# Fitting a two-helix minibinder to a DUF2493 protein

The target is a DUF2493 domain-containing protein from Actinomycetes, or possibly one domain of it: MNPQESKRLRVLVTGSRSWTDIGEIREALRPYRSQGATLVHGDARGADRIAAGIWRAWGERDEPHPADWERHGRAAGFSRNQEMVDLGADVCLAFIRDHSAGASHAAGVATAAGIPVHRHERTSHRAIERSRV

The starting binder has 69 residues: SVPEAFRRLKKALKKFLEASQRFSDSARRARRNPGSRGDRRQAREDRRAFERAFRGVARALSEFEKAEQ

A model of the two together, with the target as the first chain:
Amino acid sequence: MNPQESKRLRVLVTGSRSWTDIGEIREALRPYRSQGATLVHGDARGADRIAAGIWRAWGERDEPHPADWERHGRAAGFSRNQEMVDLGADVCLAFIRDHSAGASHAAGVATAAGIPVHRHERTSHRAIERSRV
Amino acid sequence: SVPEAFRRLKKALKKFLEASQRFSDSARRARRNPGSRGDRRQAREDRRAFERAFRGVARALSEFEKAEQ
């Protein structure tokens, strides 16, 4: 592998399907903008597609890895997360809302593979307040 | 204003996410039914709508970034 090819960053995004904070995703992606980096993501609703939308709108290249729900059923998301991590990434940006299992799993697999993980976590404050009545 | 530009960006992203899902569904249907001219046409139409929605995001994001300056 020649050294110039080894400088190409791979930014893995994982996140909750319920994630809605566009601004937080944009700010997390901004340090990697205009560096020839590839955004690796699962093309799931929420964080993945928001991130891909912003990234592509900046003119950057993404690499989607949709889960094969028809072949693997409920485990498809976990299998896809493992496959993405196995392909390698230089950093993982995780957007986890209300401790969602899918986003937490991908972040955990990335951590176990030695990939630096930057976690952005949110808990629905209004749902907590309603449950205290 | 910055709040107005951000609201337009949120709206454009919502349309993009909806068009993305619609295209994903019609593309899968066309793959499962390769002899169906109707399914292939629907997938092409949804791809075009998805591409238009993406250009809307690109425009709205540019406008939002200008407003932040």

The site is mostly helical. Target I22, I50, I54, A57 and W58 offer nonpolar surface, while G23 and G53 leave backbone accessible. Around them lie target R26, R33, R45, R49, R56 and E70.

All structures and outcomes here are model predictions, not experimental results. Each variant is built from, and compared with, the template, meaning the best design so far. Replacements always refer to the binder.

## The nonpolar patch and its edges

Problem: How does the S36N+F54H variant stack up against the starting template on predicted binding?

Solution: Far behind it. Binder S36 sits in a loop without lasting target contact, while F54, on helix 2, rests against target R56 and A57. The variant cannot be placed reliably on the target, and neither replacement can be blamed individually.

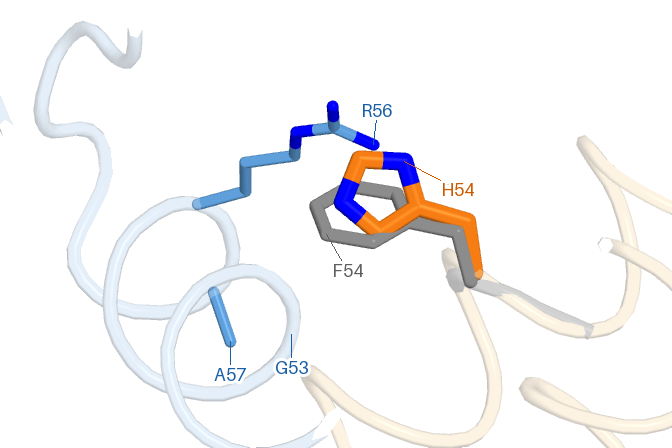
F54H near target G53, R56 and A57, with the variant overlaid on the earlier pose, the old side chain gray, the new one orange and target residues blue. Throughout, dashed lines are the polar contacts of just the one model drawn; the text goes by what most predictions agree on, which may be fewer bonds.

Problem: K10Q and the template are predicted to bind about equally. True or false?

Solution: False; the variant is predicted to bind worse. Binder K10, on helix 1, lies against target I22, probably through its long hydrocarbon stem. Shorter, uncharged glutamine may cover that isoleucine less well, though the variant's pose is too uncertain to tell.

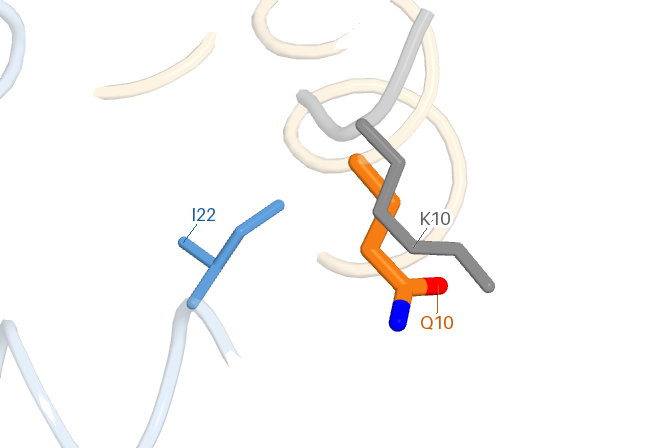
K10Q beside target I22.

Problem: In your view, does E63N+F64L make the binder stick better in the model?

Solution: Yes, predicted binding improves greatly, and this variant becomes the template. On helix 2, position 63 has no persistent target contact either way, and L64 leans on target R26 as F64 did. Binder L61 now reaches R26 too, and binder E68 is no longer near the like-charged target E27. Better seating and less repulsion may explain the gain, which belongs to the pair.

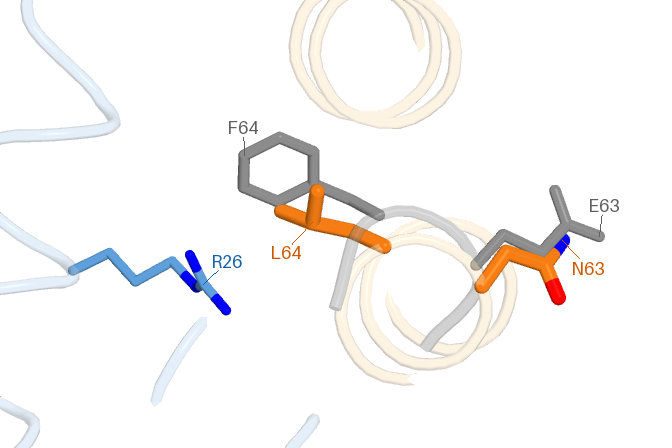
F64L and E63N, shown with target R26.

Problem: Is it correct that L9M outperforms the template in predicted binding?

Solution: Incorrect; it underperforms. Binder L9, on helix 1, only grazes target I22, whereas methionine settles against it. The added contact does not explain the decline.

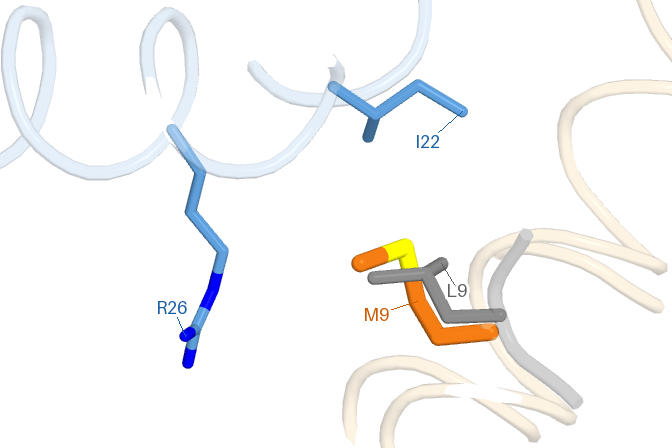
L9M near target I22 and R26.

Problem: Where does F54H alone stand against the template on predicted binding?

Solution: Ahead of it, so H54 is carried forward. Histidine keeps phenylalanine's contacts with target R56 and A57, adds contact with G53, and hydrogen-bonds to the backbone of G53 and A57. A ring with polar nitrogens seems well suited to this accessible backbone. The earlier setback with F54H may reflect S36N or the different template.

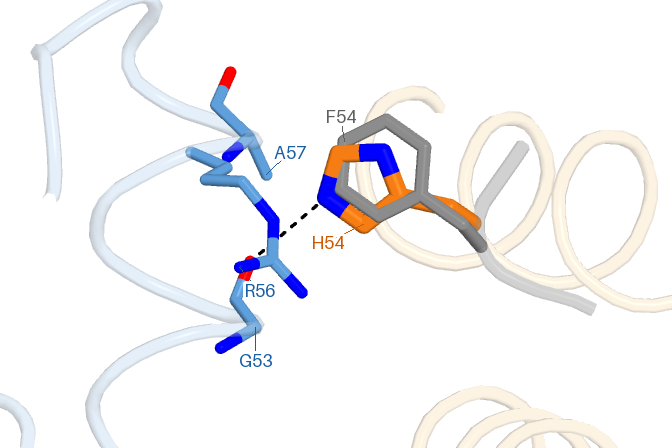
F54H with target G53, R56 and A57.

## Along the target helix from R49 to A57

Problem: Q21E+V57I and the template bind about equally in the model. True or false?

Solution: False; the variant's predicted binding is worse. Binder Q21, on helix 1, touches target R45 and hydrogen-bonds to R49; glutamate trades these for a salt bridge to R45. On helix 2, I57 presses against target G53 and A57, which valine only brushed. Meanwhile, binder H54 stops nestling against G53, and binder L61 leaves target R26 and W58. Helix 2 may be displaced, but the replacements' effects cannot be separated.

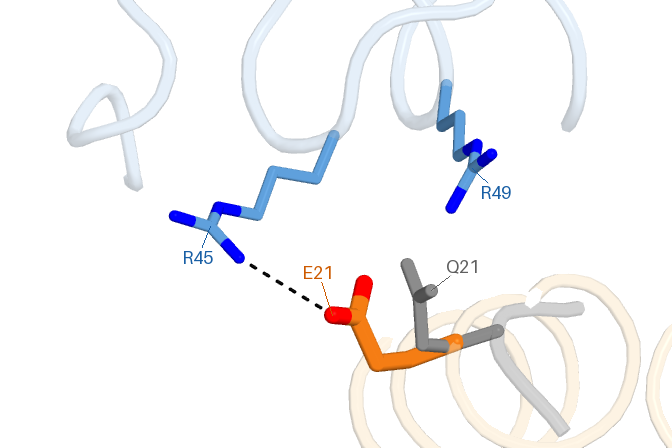
Q21E facing target R45 and R49.

Problem: Would you expect S20T to strengthen binding?

Solution: No, it makes predicted binding much worse. Binder S20, on helix 1, skims target R49, and threonine makes fuller contact. Yet binder H54 again loses its close fit with target G53, and binder L61 loses target R26 and W58. The extra methyl group may wedge the surfaces apart.

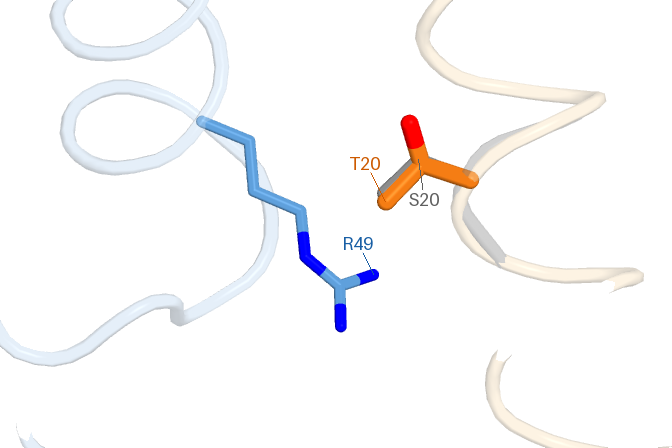
S20T beside target R49.

Problem: Is it fair to say that F16Q beats the template in predicted binding?

Solution: No; it falls far short. Binder F16, on helix 1, covers target G53, which glutamine hardly reaches. Binder L13 gains contact with G53, but binder L17 loses target I50, and H54 loses both its fit against G53 and its hydrogen bond there. The flat ring probably fills the space above the glycine and steadies its neighbors.

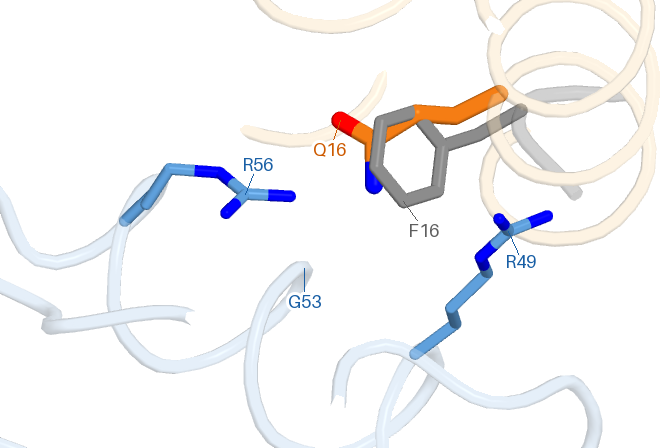
F16Q with target R49, G53 and R56.

Problem: How does A58I+L64W compare with the template on predicted binding?

Solution: It is far behind. In the template's helix 2, A58 meets target A57 and L64 meets target R26. Both replacements add bulk, so crowding is plausible, but the model finds no dependable arrangement that could show which is responsible.

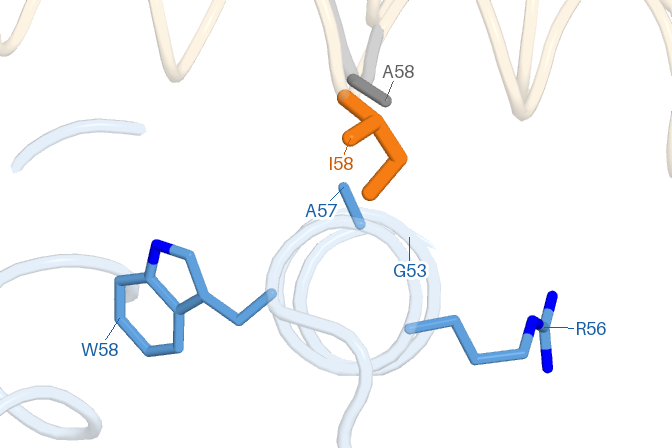
A58I near target G53, R56, A57 and W58, with the variant overlaid on the earlier pose.

Problem: F16W roughly matches the template in predicted binding. True or false?

Solution: False; it is predicted to bind worse. Tryptophan covers target A52 as well as G53, and binder V57 gains contact with target A57. However, binder H54 loses its fit against G53 and its backbone hydrogen bonds. The larger ring may intrude on the histidine. Together with F16Q, this suggests that position 16 needs a nonpolar ring of the right size.

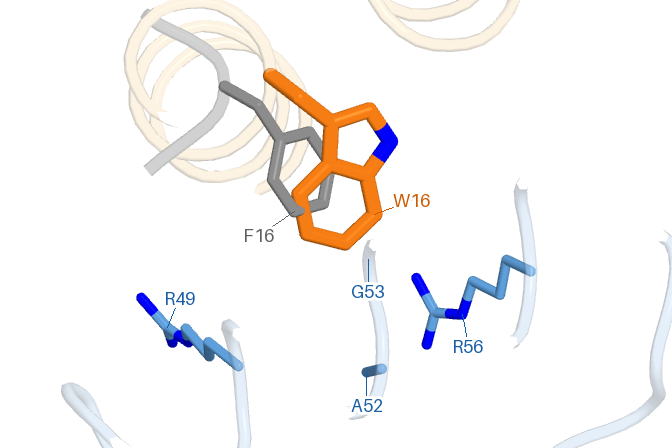
F16W with target R49, A52, G53 and R56.

## Around the target's isoleucines and G23

Problem: Do you think F6Y helps the binder hold the target in the model?

Solution: No, predicted binding is much worse. In this template, binder F6, early in helix 1, rests against target G23. Tyrosine keeps that contact and adds a hydrogen bond to the G23 backbone. Burying a hydroxyl can be costly, but the contacts themselves do not account for the drop.

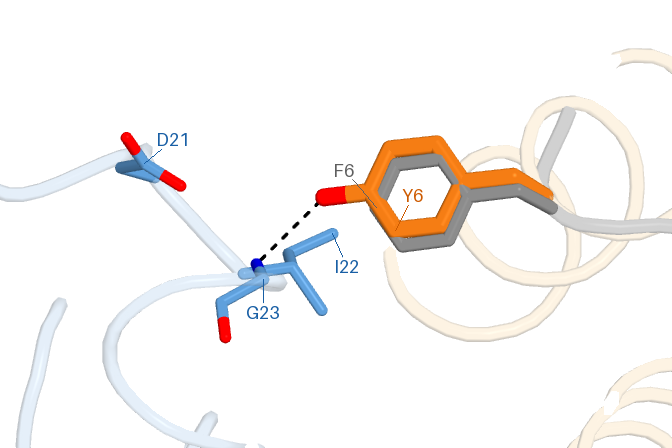
F6Y near target D21, I22 and G23.

Problem: Is it correct that L13M outperforms the template in predicted binding?

Solution: Correct, and M13 joins the template. Leucine at this helix 1 position meets target I22, while methionine also reaches I50 and I54. Its longer, flexible chain probably fits among the isoleucines and buries more nonpolar surface.

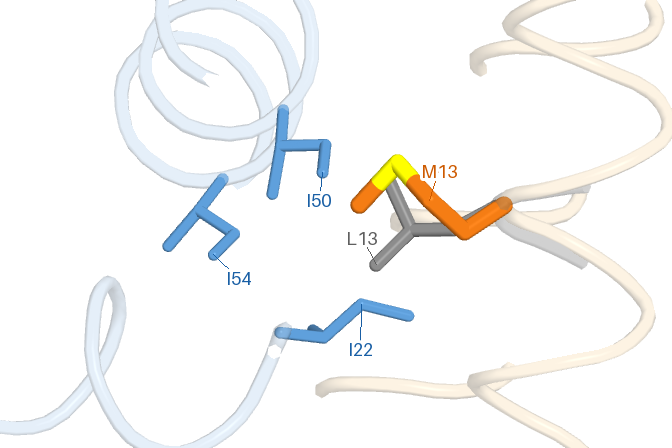
L13M among target I22, I50 and I54.

Problem: How does M13F+R28H stack up against the template on predicted binding?

Solution: Roughly level, so the template stays. Binder F13 keeps methionine's isoleucine contacts and adds target G53. Further along helix 1, H28 gives up the salt bridge from R28 to target E70. Both replacements may be harmless, or a gain may cancel a loss.

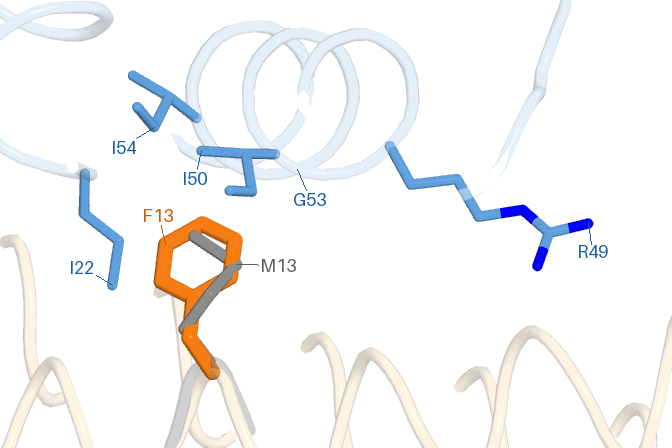
M13F with target I22, R49, I50, G53 and I54.

## Near target E70 and R49

Problem: R32Y and the template are predicted to bind about equally. True or false?

Solution: True, and R32 is retained. This helix 1 arginine lies along target E70 and forms a salt bridge with it. Tyrosine stays against E70 and hydrogen-bonds to target D68 instead. One polar contact apparently substitutes for another.

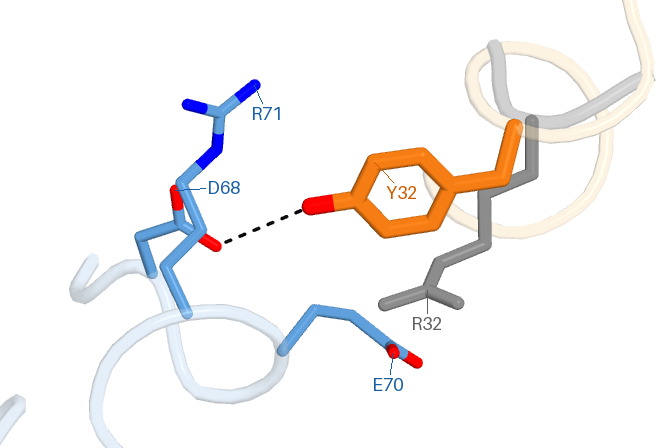
R32Y near target D68, E70 and R71.

Problem: Would you expect Q21D to improve binding?

Solution: No, predicted binding stays roughly where it was, and Q21 remains. Aspartate keeps the contact with target R45 and exchanges glutamine's hydrogen bond to R49 for salt bridges with both arginines. Pairing charges means shedding bound water, which may offset the attraction. Negative charge alone therefore seems unlikely to explain the Q21E+V57I result.

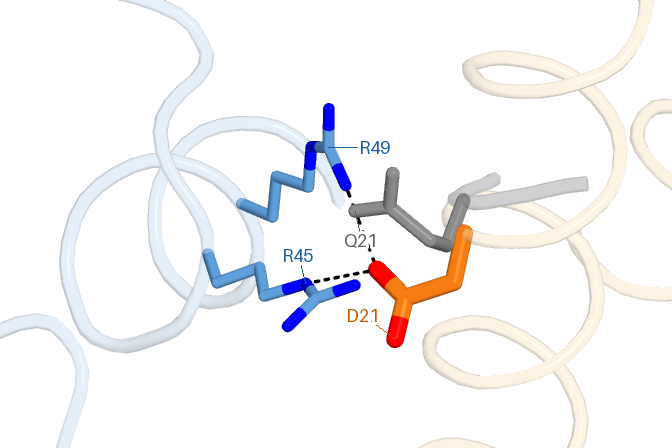
Q21D facing target R45 and R49.

Problem: Is it accurate to say that L17F outdoes the template in predicted binding?

Solution: No; it trails by a wide margin. Binder L17, on helix 1, tucks against target R49 and I50. A rigid ring may be too large for that space, although the variant has no trustworthy pose to confirm this.

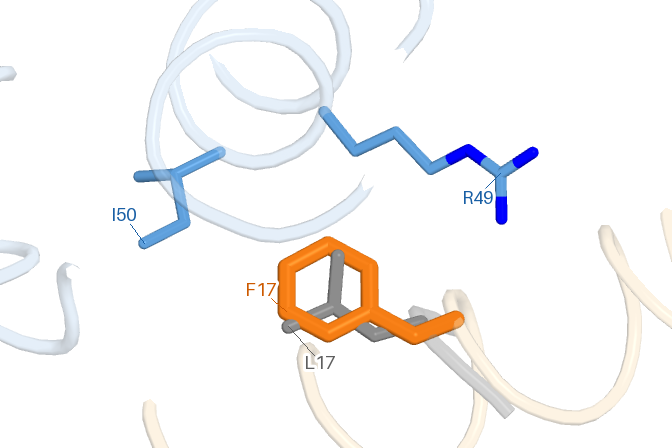
L17F beside target R49 and I50.

Problem: Where does L17M stand against the template on predicted binding?

Solution: Behind it. Methionine keeps target R49 and I50 and extends to G46, but binder M13 loses target I54. Binder S20 now rests against R49 and loses the hydrogen bond it makes there in this template. Compact leucine seems to fit better than either a longer chain or a ring.

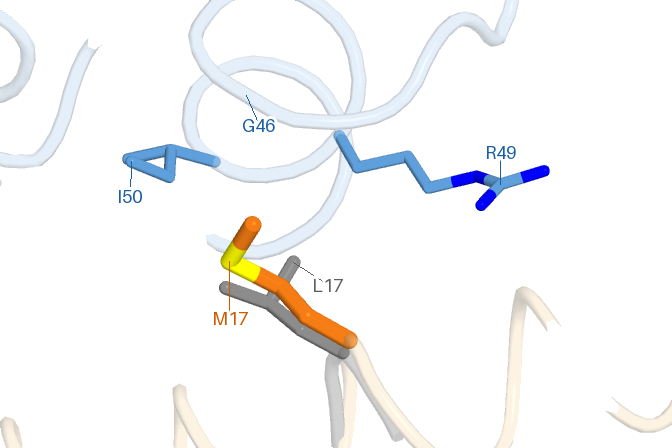
L17M with target G46, R49 and I50.

## The assembled interface

The best design carries L13M+F54H+E63N+F64L: SVPEAFRRLKKAMKKFLEASQRFSDSARRARRNPGSRGDRRQAREDRRAFERAHRGVARALSNLEKAEQ

It is predicted to bind far better than the starting design, and its interface is modelled with confidence.

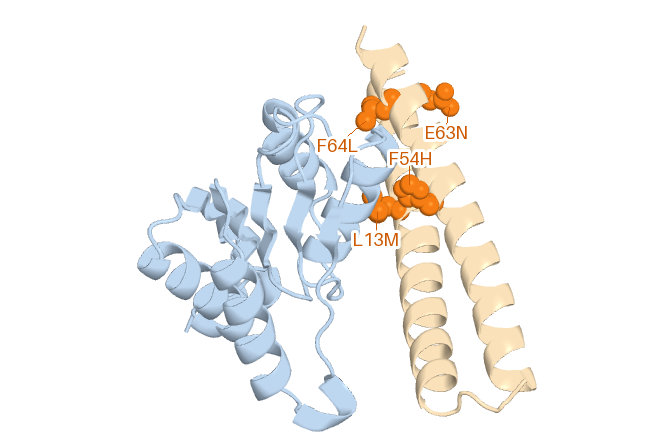
The final complex, with the target pale blue, the binder pale orange and side chains that differ from the start as orange spheres.

The predictions favor a closely fitted nonpolar center on binder helix 1: methionine at 13 among target I22, I50 and I54, phenylalanine at 16 over G53, and leucine at 17 against R49 and I50. Beside it, they favor F6 at target G23, K10 along I22, and a small serine at 20 next to R49.

On helix 2, they favor histidine at 54, which hydrogen-bonds to the target's G53 backbone. Binder A58 meets target A57, and L61 spans target R26, I54 and W58. Binder L64 and N63 are supported only as a pair.

At the rim, binder E65 and E68 complement target R33 and R26, though neither is tested. Binder R28 and R32 pair with target E70. Position 32 also tolerates tyrosine, and position 21 accepts glutamine or aspartate.

The predictions argue against glutamine at 10 or 16, and against added bulk or reach at 6, 9, 16, 17 and 20. A new contact is a poor bargain when it appears to unseat binder M13, H54 or L61.